Researcher: The target is a 3-oxoacyl-[acyl-carrier protein] reductase from Onygenales, possibly just one domain of it: MSARLQDKVAVITGSSNGIGRAIALRYAAEGAYVVCSDIDPASKGDGDKPTHEAINETYPVASGGKAASRAVFVKADASVSDDVENLVKECVKAFGRLDM

The starting design is a 75-residue minibinder: SYVPVIIKIDADADEDEIEDIVEIALKKARKAVAKDPKKYKGVIVNIQVKDDDGSEEENEKMAENIFKAFAKVLN

How does it sit?

Modeller: Every structure and outcome here comes from prediction, with nothing measured in a lab. The binder's second strand pairs with a target strand, its Val45 and Ile47 making backbone hydrogen bonds to target Val11 and Thr13. Binder Ile6 and Ile44 reach target Val84 and Val88, respectively. The binder's second helix lies along a target helix: Asn59, Met62, Ala63, Ile66, Phe67 and Phe70 cover the stretch from target Gly18 to Glu30, and binder Glu64 forms a salt bridge with target Arg26.

Researcher: The first trial swaps Ala63 to Met, in the binder's second helix. What happens?

Modeller: It ranks worse. Ala63 fits against target Ala22 and Ile23, whereas with methionine the binder cannot be placed with confidence. Closely meeting helices often need a small residue, so the longer side chain probably lacks room. The starting design remains the current lead.

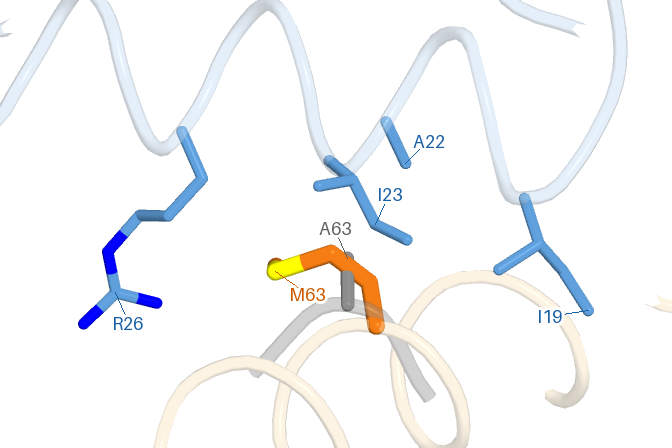
Binder Ala63 to Met beside target Ile19, Ala22, Ile23 and Arg26, with the old side chain gray, the new one orange and target residues blue. Here and below, any dashes link polar atoms that lie close in one sampled model; only those that persist from model to model count as bonds in the text.

Researcher: What about Val43 to Met and Asn46 to Ile in the second strand, with Ala71 to Val in the second helix?

Modeller: The modelled interface improves, and this becomes the current lead. Asn46 only grazes target Val11, Thr13 and Val84, while isoleucine rests against Val11. Val71 reaches target Arg4, and Met43 brushes target Met100, where neither predecessor has a lasting contact. Added nonpolar contact plausibly helps, though no single swap can take the credit.

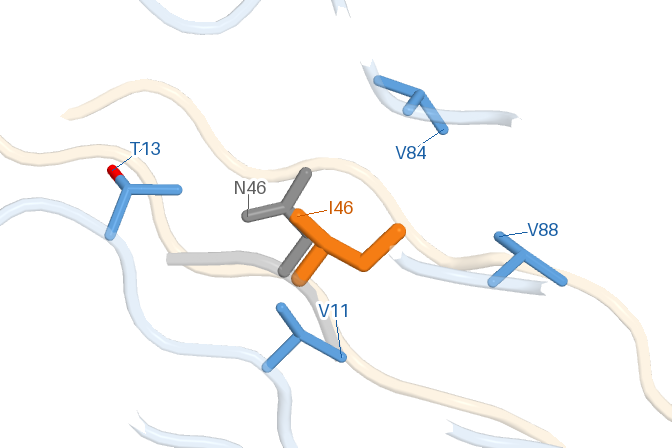
Binder Asn46 to Ile, with target Val11, Thr13, Val84 and Val88.

Researcher: Next come Ile6 to Thr, in the first strand, Val45 to Gly and Val71 to Ser.

Modeller: That is expected to be a weaker binder, so the current lead stands. Thr6 loses isoleucine's contact with target Val84, and Ser71 only skims target Arg4. Gly45 keeps the backbone bond to target Val11, but glycine generally favors strands less than valine does. All three remove nonpolar bulk, and any could be responsible.

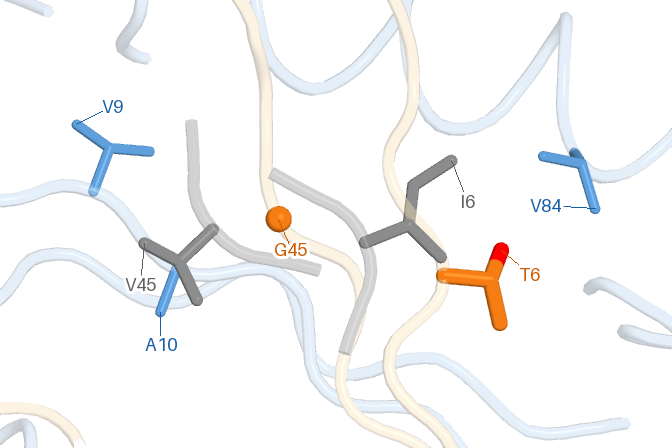
Binder Val45 to Gly and Ile6 to Thr, with target Val9, Ala10 and Val84.

Researcher: And Ile46 to Gln, Ile66 to Leu and Val71 to Lys?

Modeller: The modelled interface deteriorates, and the swaps are dropped. Position 46 shifts its contact from target Val11 to Thr13, and Lys71 leaves target Arg4 and just brushes Met1. Leu66 still meets target Ile23. I suspect the polar replacements, particularly a positive lysine near an arginine, but their effects aren't separated.

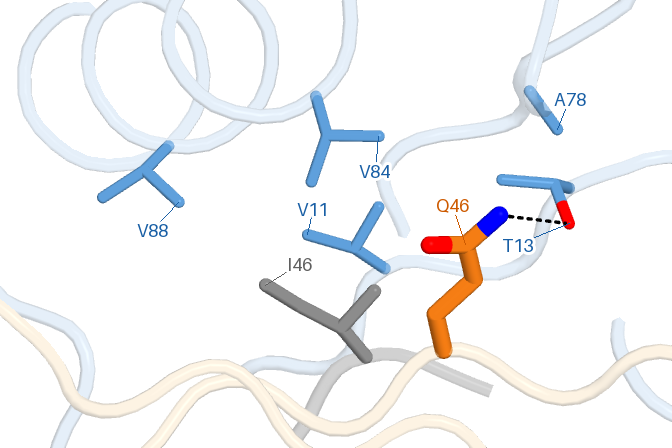
Binder Ile46 to Gln, with target Val11, Thr13, Val84 and Val88.

Researcher: How does Ile44 to Ala fare, in the second strand?

Modeller: It ranks about the same, leaving the current lead in place. Alanine touches target Val88 as isoleucine does, although binder Tyr2 loses its contact with target Leu98. A large side chain seems unnecessary at 44.

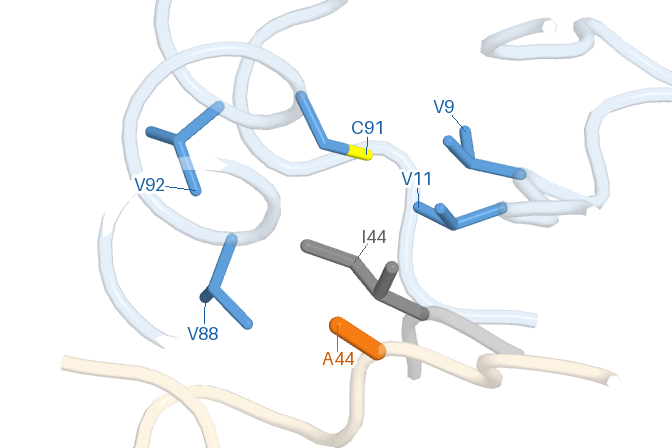
Binder Ile44 to Ala, with target Val11, Val88, Cys91 and Val92.

Researcher: Further along that strand, what does Lys50 to Leu do?

Modeller: It is predicted to bind worse and is set aside. Neither lysine nor leucine has a consistent contact with the target, so the contacts offer no explanation.

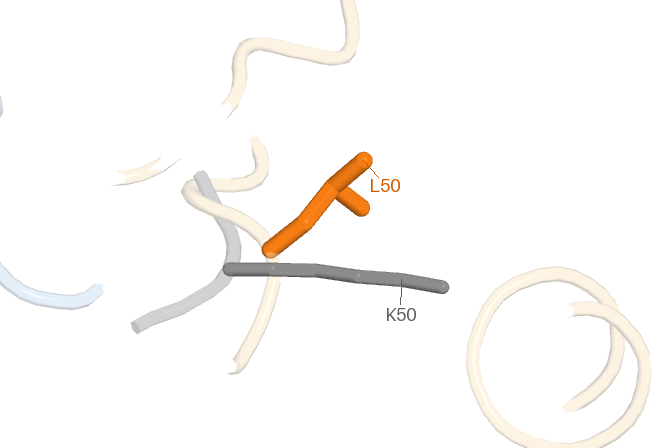
Binder Lys50 to Leu, with no target residue close enough to draw.

Researcher: Take Ile6 to Val with two swaps in the second helix, Asn59 to Asp and Phe70 to Asp.

Modeller: This ranks far worse and is discarded. In the current lead, Ile6 meets target Val84, Asn59 meets Gly18 and Ile19, and Phe70 meets Tyr27. The variant has no reliable placement, so I can't describe its contacts. Burying aspartates against a largely nonpolar surface would be costly, especially in place of an aromatic ring, but that is an inference.

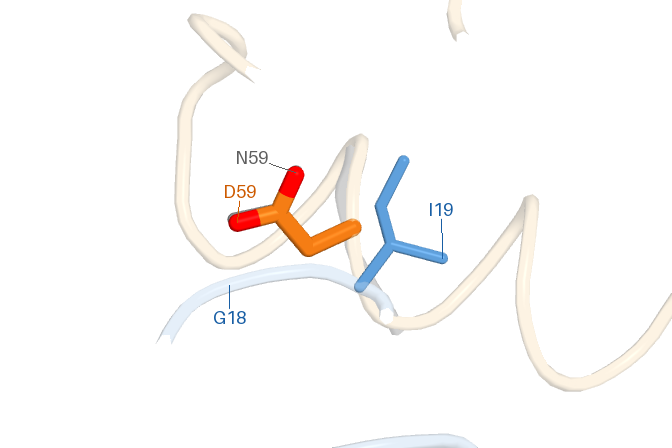
Binder Asn59 to Asp, with target Gly18 and Ile19.

Researcher: Suppose Ile44 to Ala and Lys50 to Leu come together, along with Asp51 to Gly in the loop after the strand.

Modeller: The combination is predicted to bind better, and all three enter the current lead. Ala44 slips out of regular contact with target Val88 here, and positions 50 and 51 have none before or after. Nearby, however, binder Asp53 gains contact with target Gly18 and a hydrogen bond to the backbone of Ile19. Glycine may let the loop settle differently. Neither of the other swaps helps alone, which points to Gly51 or to the combination, but Gly51 is never tried by itself.

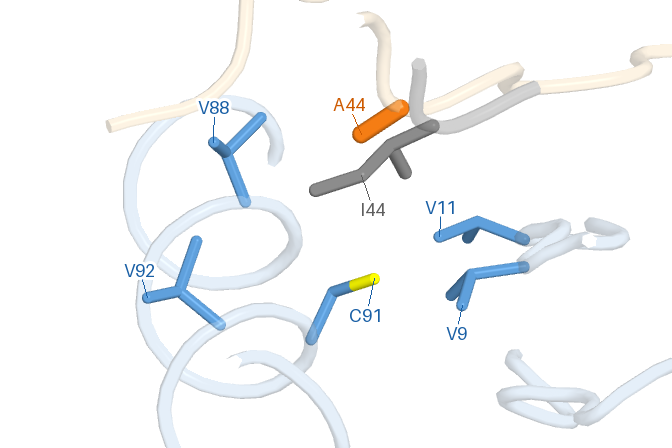
Binder Ile44 to Ala, with target Val11, Val88, Cys91 and Val92.

Researcher: What follows from Ile9 to Gly in the first strand, Val45 to Thr and Phe67 to Tyr?

Modeller: A much weaker binder is expected, so the current lead is unchanged. Tyr67 keeps phenylalanine's contacts with target Arg4, Leu5, Arg26 and Glu30, and even adds a hydrogen bond to Glu30. Thr45 retains the backbone pairing with target Val11. Position 9 is off the interface either way. The contacts don't account for the drop, though glycine there might destabilize the binder's own fold.

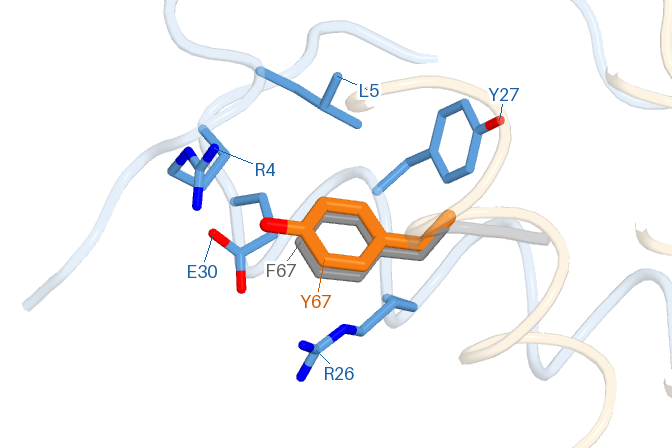
Binder Phe67 to Tyr, with target Arg4, Leu5, Arg26 and Glu30.

Researcher: And Gln48 to Asn alone, in the second strand?

Modeller: The modelled interface is essentially unchanged, and the swap isn't kept. Glutamine lightly touches target Thr13 and Ala78, while the shorter asparagine hydrogen-bonds to Thr13. That bond may merely replace one with water, bringing little net gain.

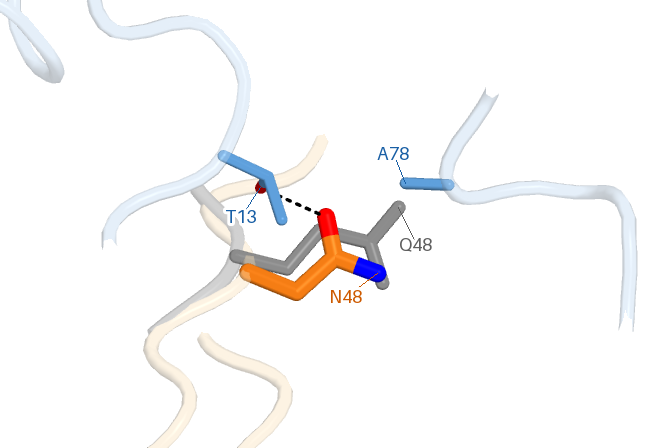
Binder Gln48 to Asn, with target Thr13 and Ala78.

Researcher: How about Val3 to Leu, in the first strand?

Modeller: It ranks far better and becomes the current lead. Neither residue at 3 holds a contact with the target, but neighboring binder Pro4 now rests on target Val84. The benefit belongs to this swap and seems indirect: leucine may reposition the start of the strand, bringing proline's ring onto that nonpolar patch.

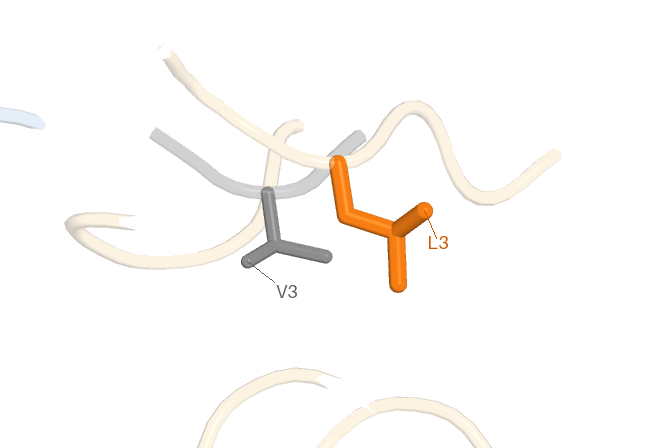
Binder Val3 to Leu, with no target residue near enough to show.

Researcher: The next trial has Val45 to Ile, Ile46 to Leu and Phe70 to Trp.

Modeller: The modelled interface deteriorates sharply, and none is carried forward. Position 45 keeps its bond to target Val11 and its contact with Met100. Leu46 adds target Leu87 to Val11, and Trp70 meets target Tyr27 and Met100 as phenylalanine does. Binder Phe67 gains target Tyr27, while binder Val71 loses target Leu5. With so much retained, the cause is unclear, though extra bulk at 45 and 70, both beside target Met100, could strain the fit.

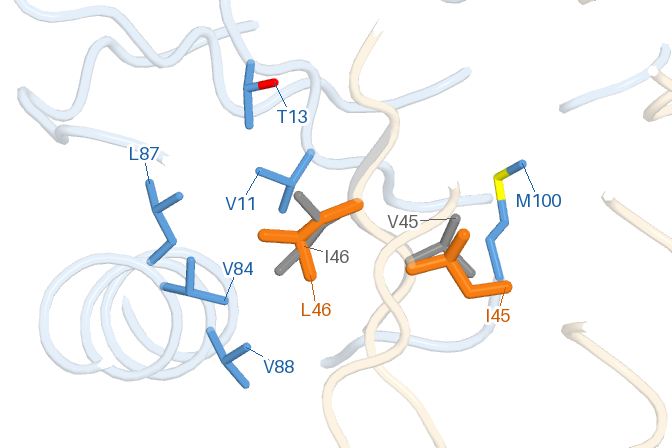
Binder Ile46 to Leu and Val45 to Ile, with target Val11, Leu87 and Met100.

Researcher: What about binder Glu23 to Lys, in the first helix, and Glu60 to Arg, in the second?

Modeller: This is expected to be a stronger binder, and both join the current lead. Position 23 stays off the interface, and position 60 only grazes target Ala22 with either side chain. No new contact explains the gain. Reversing two negative charges might improve the charge balance of the binder's acid-rich surface.

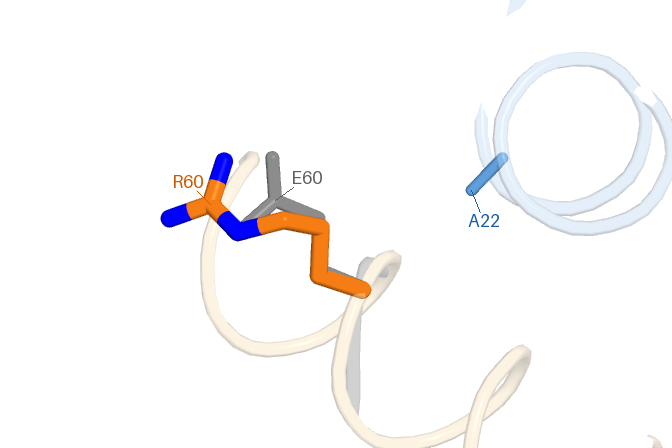
Binder Glu60 to Arg, with target Ala22.

Researcher: Then Gln48 to Val with Phe67 to Gly?

Modeller: It is predicted to bind much worse, so the current lead holds. Val48 sits more fully against target Thr13 than glutamine does. But Gly67 gives up the ring's contacts with target Arg4, Leu5, Arg26 and Glu30, and just brushes Tyr27. Binder Pro4 also leaves target Val84. Losing the ring, and putting flexible glycine in a helix, is the likelier cause.

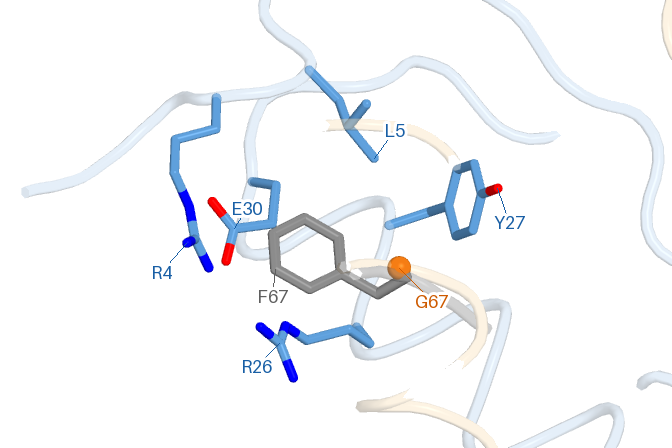
Binder Phe67 to Gly, with target Arg4, Leu5, Arg26, Tyr27 and Glu30.

Researcher: How do Ile9 to Ala and Ile47 to Val fare?

Modeller: They rank far worse and are left out. Val47 preserves the hydrogen bonds to target Val11 and Thr13 and the contact with Ile12, but no longer reaches Tyr27. Binder Pro4 again loses target Val84. Position 9 still has no target contact, so any cost there presumably arises within the binder.

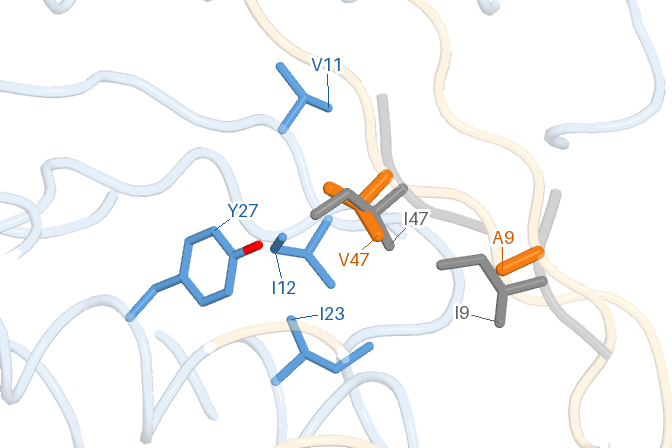
Binder Ile47 to Val and Ile9 to Ala, with target Val11, Ile12, Ile23 and Tyr27.

Researcher: And Ile47 to Val with Asn65 to Lys and Val71 to Lys, both in the second helix?

Modeller: A weaker binder is expected, and the current lead stays. Val47 again falls short of target Tyr27. Lys71 loses valine's contacts with target Arg4 and Leu5, and binder Phe67 loses Arg4 too. Position 65 is off the interface throughout. This drop is smaller than the previous one, hinting that Ala9 adds to that loss, although the accompanying swaps differ.

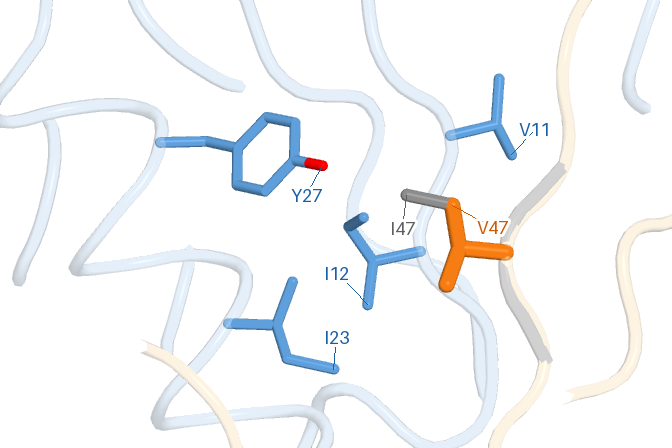
Binder Ile47 to Val, with target Val11, Ile12, Ile23 and Tyr27.

Researcher: What of Ile47 to Leu and Gln48 to Tyr, with Leu74 to Val near the end of the second helix?

Modeller: The modelled interface deteriorates markedly, and these are dropped. Leu47 keeps isoleucine's hydrogen bonds and its contacts with target Ile12 and Tyr27. Tyr48 only skims target Thr13 and loses the faint touch on Ala78. Where Leu74 rests on target Met100, valine merely grazes Met100 and Leu5. Shorter reach at 74 may contribute, as may leucine's lower strand preference at 47.

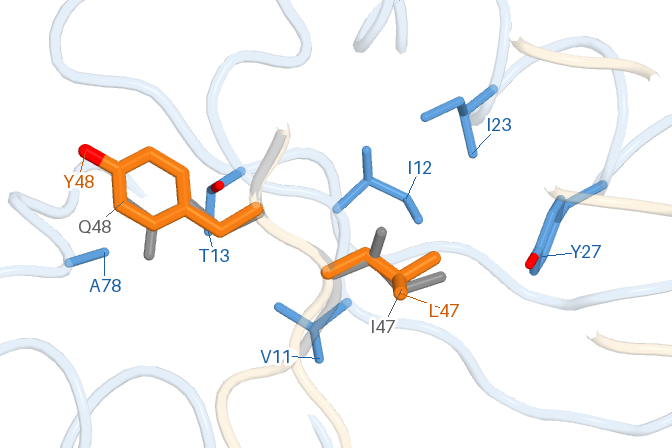
Binder Ile47 to Leu and Gln48 to Tyr, with target Ile12, Thr13, Tyr27 and Ala78.

Researcher: Which design is best overall?

Modeller: The current lead, which ranks far better than the start and has a confidently predicted interface. It carries Val3 to Leu, Glu23 to Lys, Val43 to Met, Ile44 to Ala, Asn46 to Ile, Lys50 to Leu, Asp51 to Gly, Glu60 to Arg and Ala71 to Val. Its sequence is: SYLPVIIKIDADADEDEIEDIVKIALKKARKAVAKDPKKYKGMAVIIQVLGDDGSEEENRKMAENIFKAFVKVLN

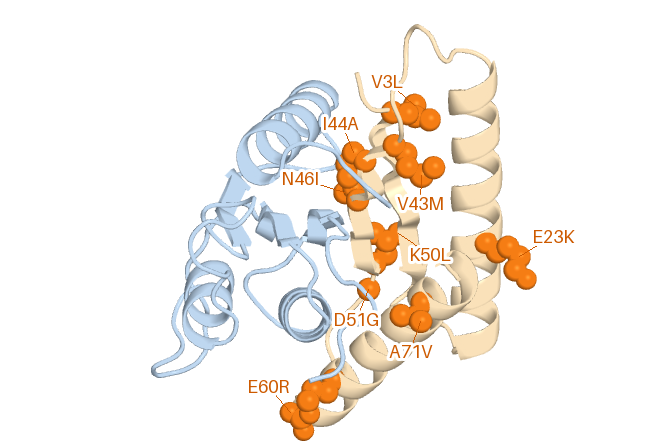
The whole final complex, with the target pale blue, the binder pale orange and side chains that differ from the start as orange spheres.

Researcher: So what does this target want from a binder?

Modeller: The predictions favor a strand paired with target Val11 and Thr13, carrying branched nonpolar residues: Val45, Ile46 and Ile47, the last reaching target Tyr27. Beside it they favor a helix with small Ala63 against target Ala22 and Ile23, aromatic Phe67 and Phe70, and nonpolar Val71 and Leu74 toward target Leu5 and Met100. Binder Met62 and Ile66 cover target Ile19 and Ile23, and Glu64 pairs with target Arg26. At the edges, binder Pro4 and Ile6 meet target Val84, and Asp53 bonds to the backbone of target Ile19. Binder Leu3 helps despite staying off the interface, while alanine suffices at 44.

They disfavor methionine at binder position 63 and, judging only from combined swaps, polar residues at 46 or 71, aspartates at 59 and 70, extra bulk at 45 and 70, and smaller residues at 9, 47 or 67. An added hydrogen bond is no guarantee of a better predicted interface.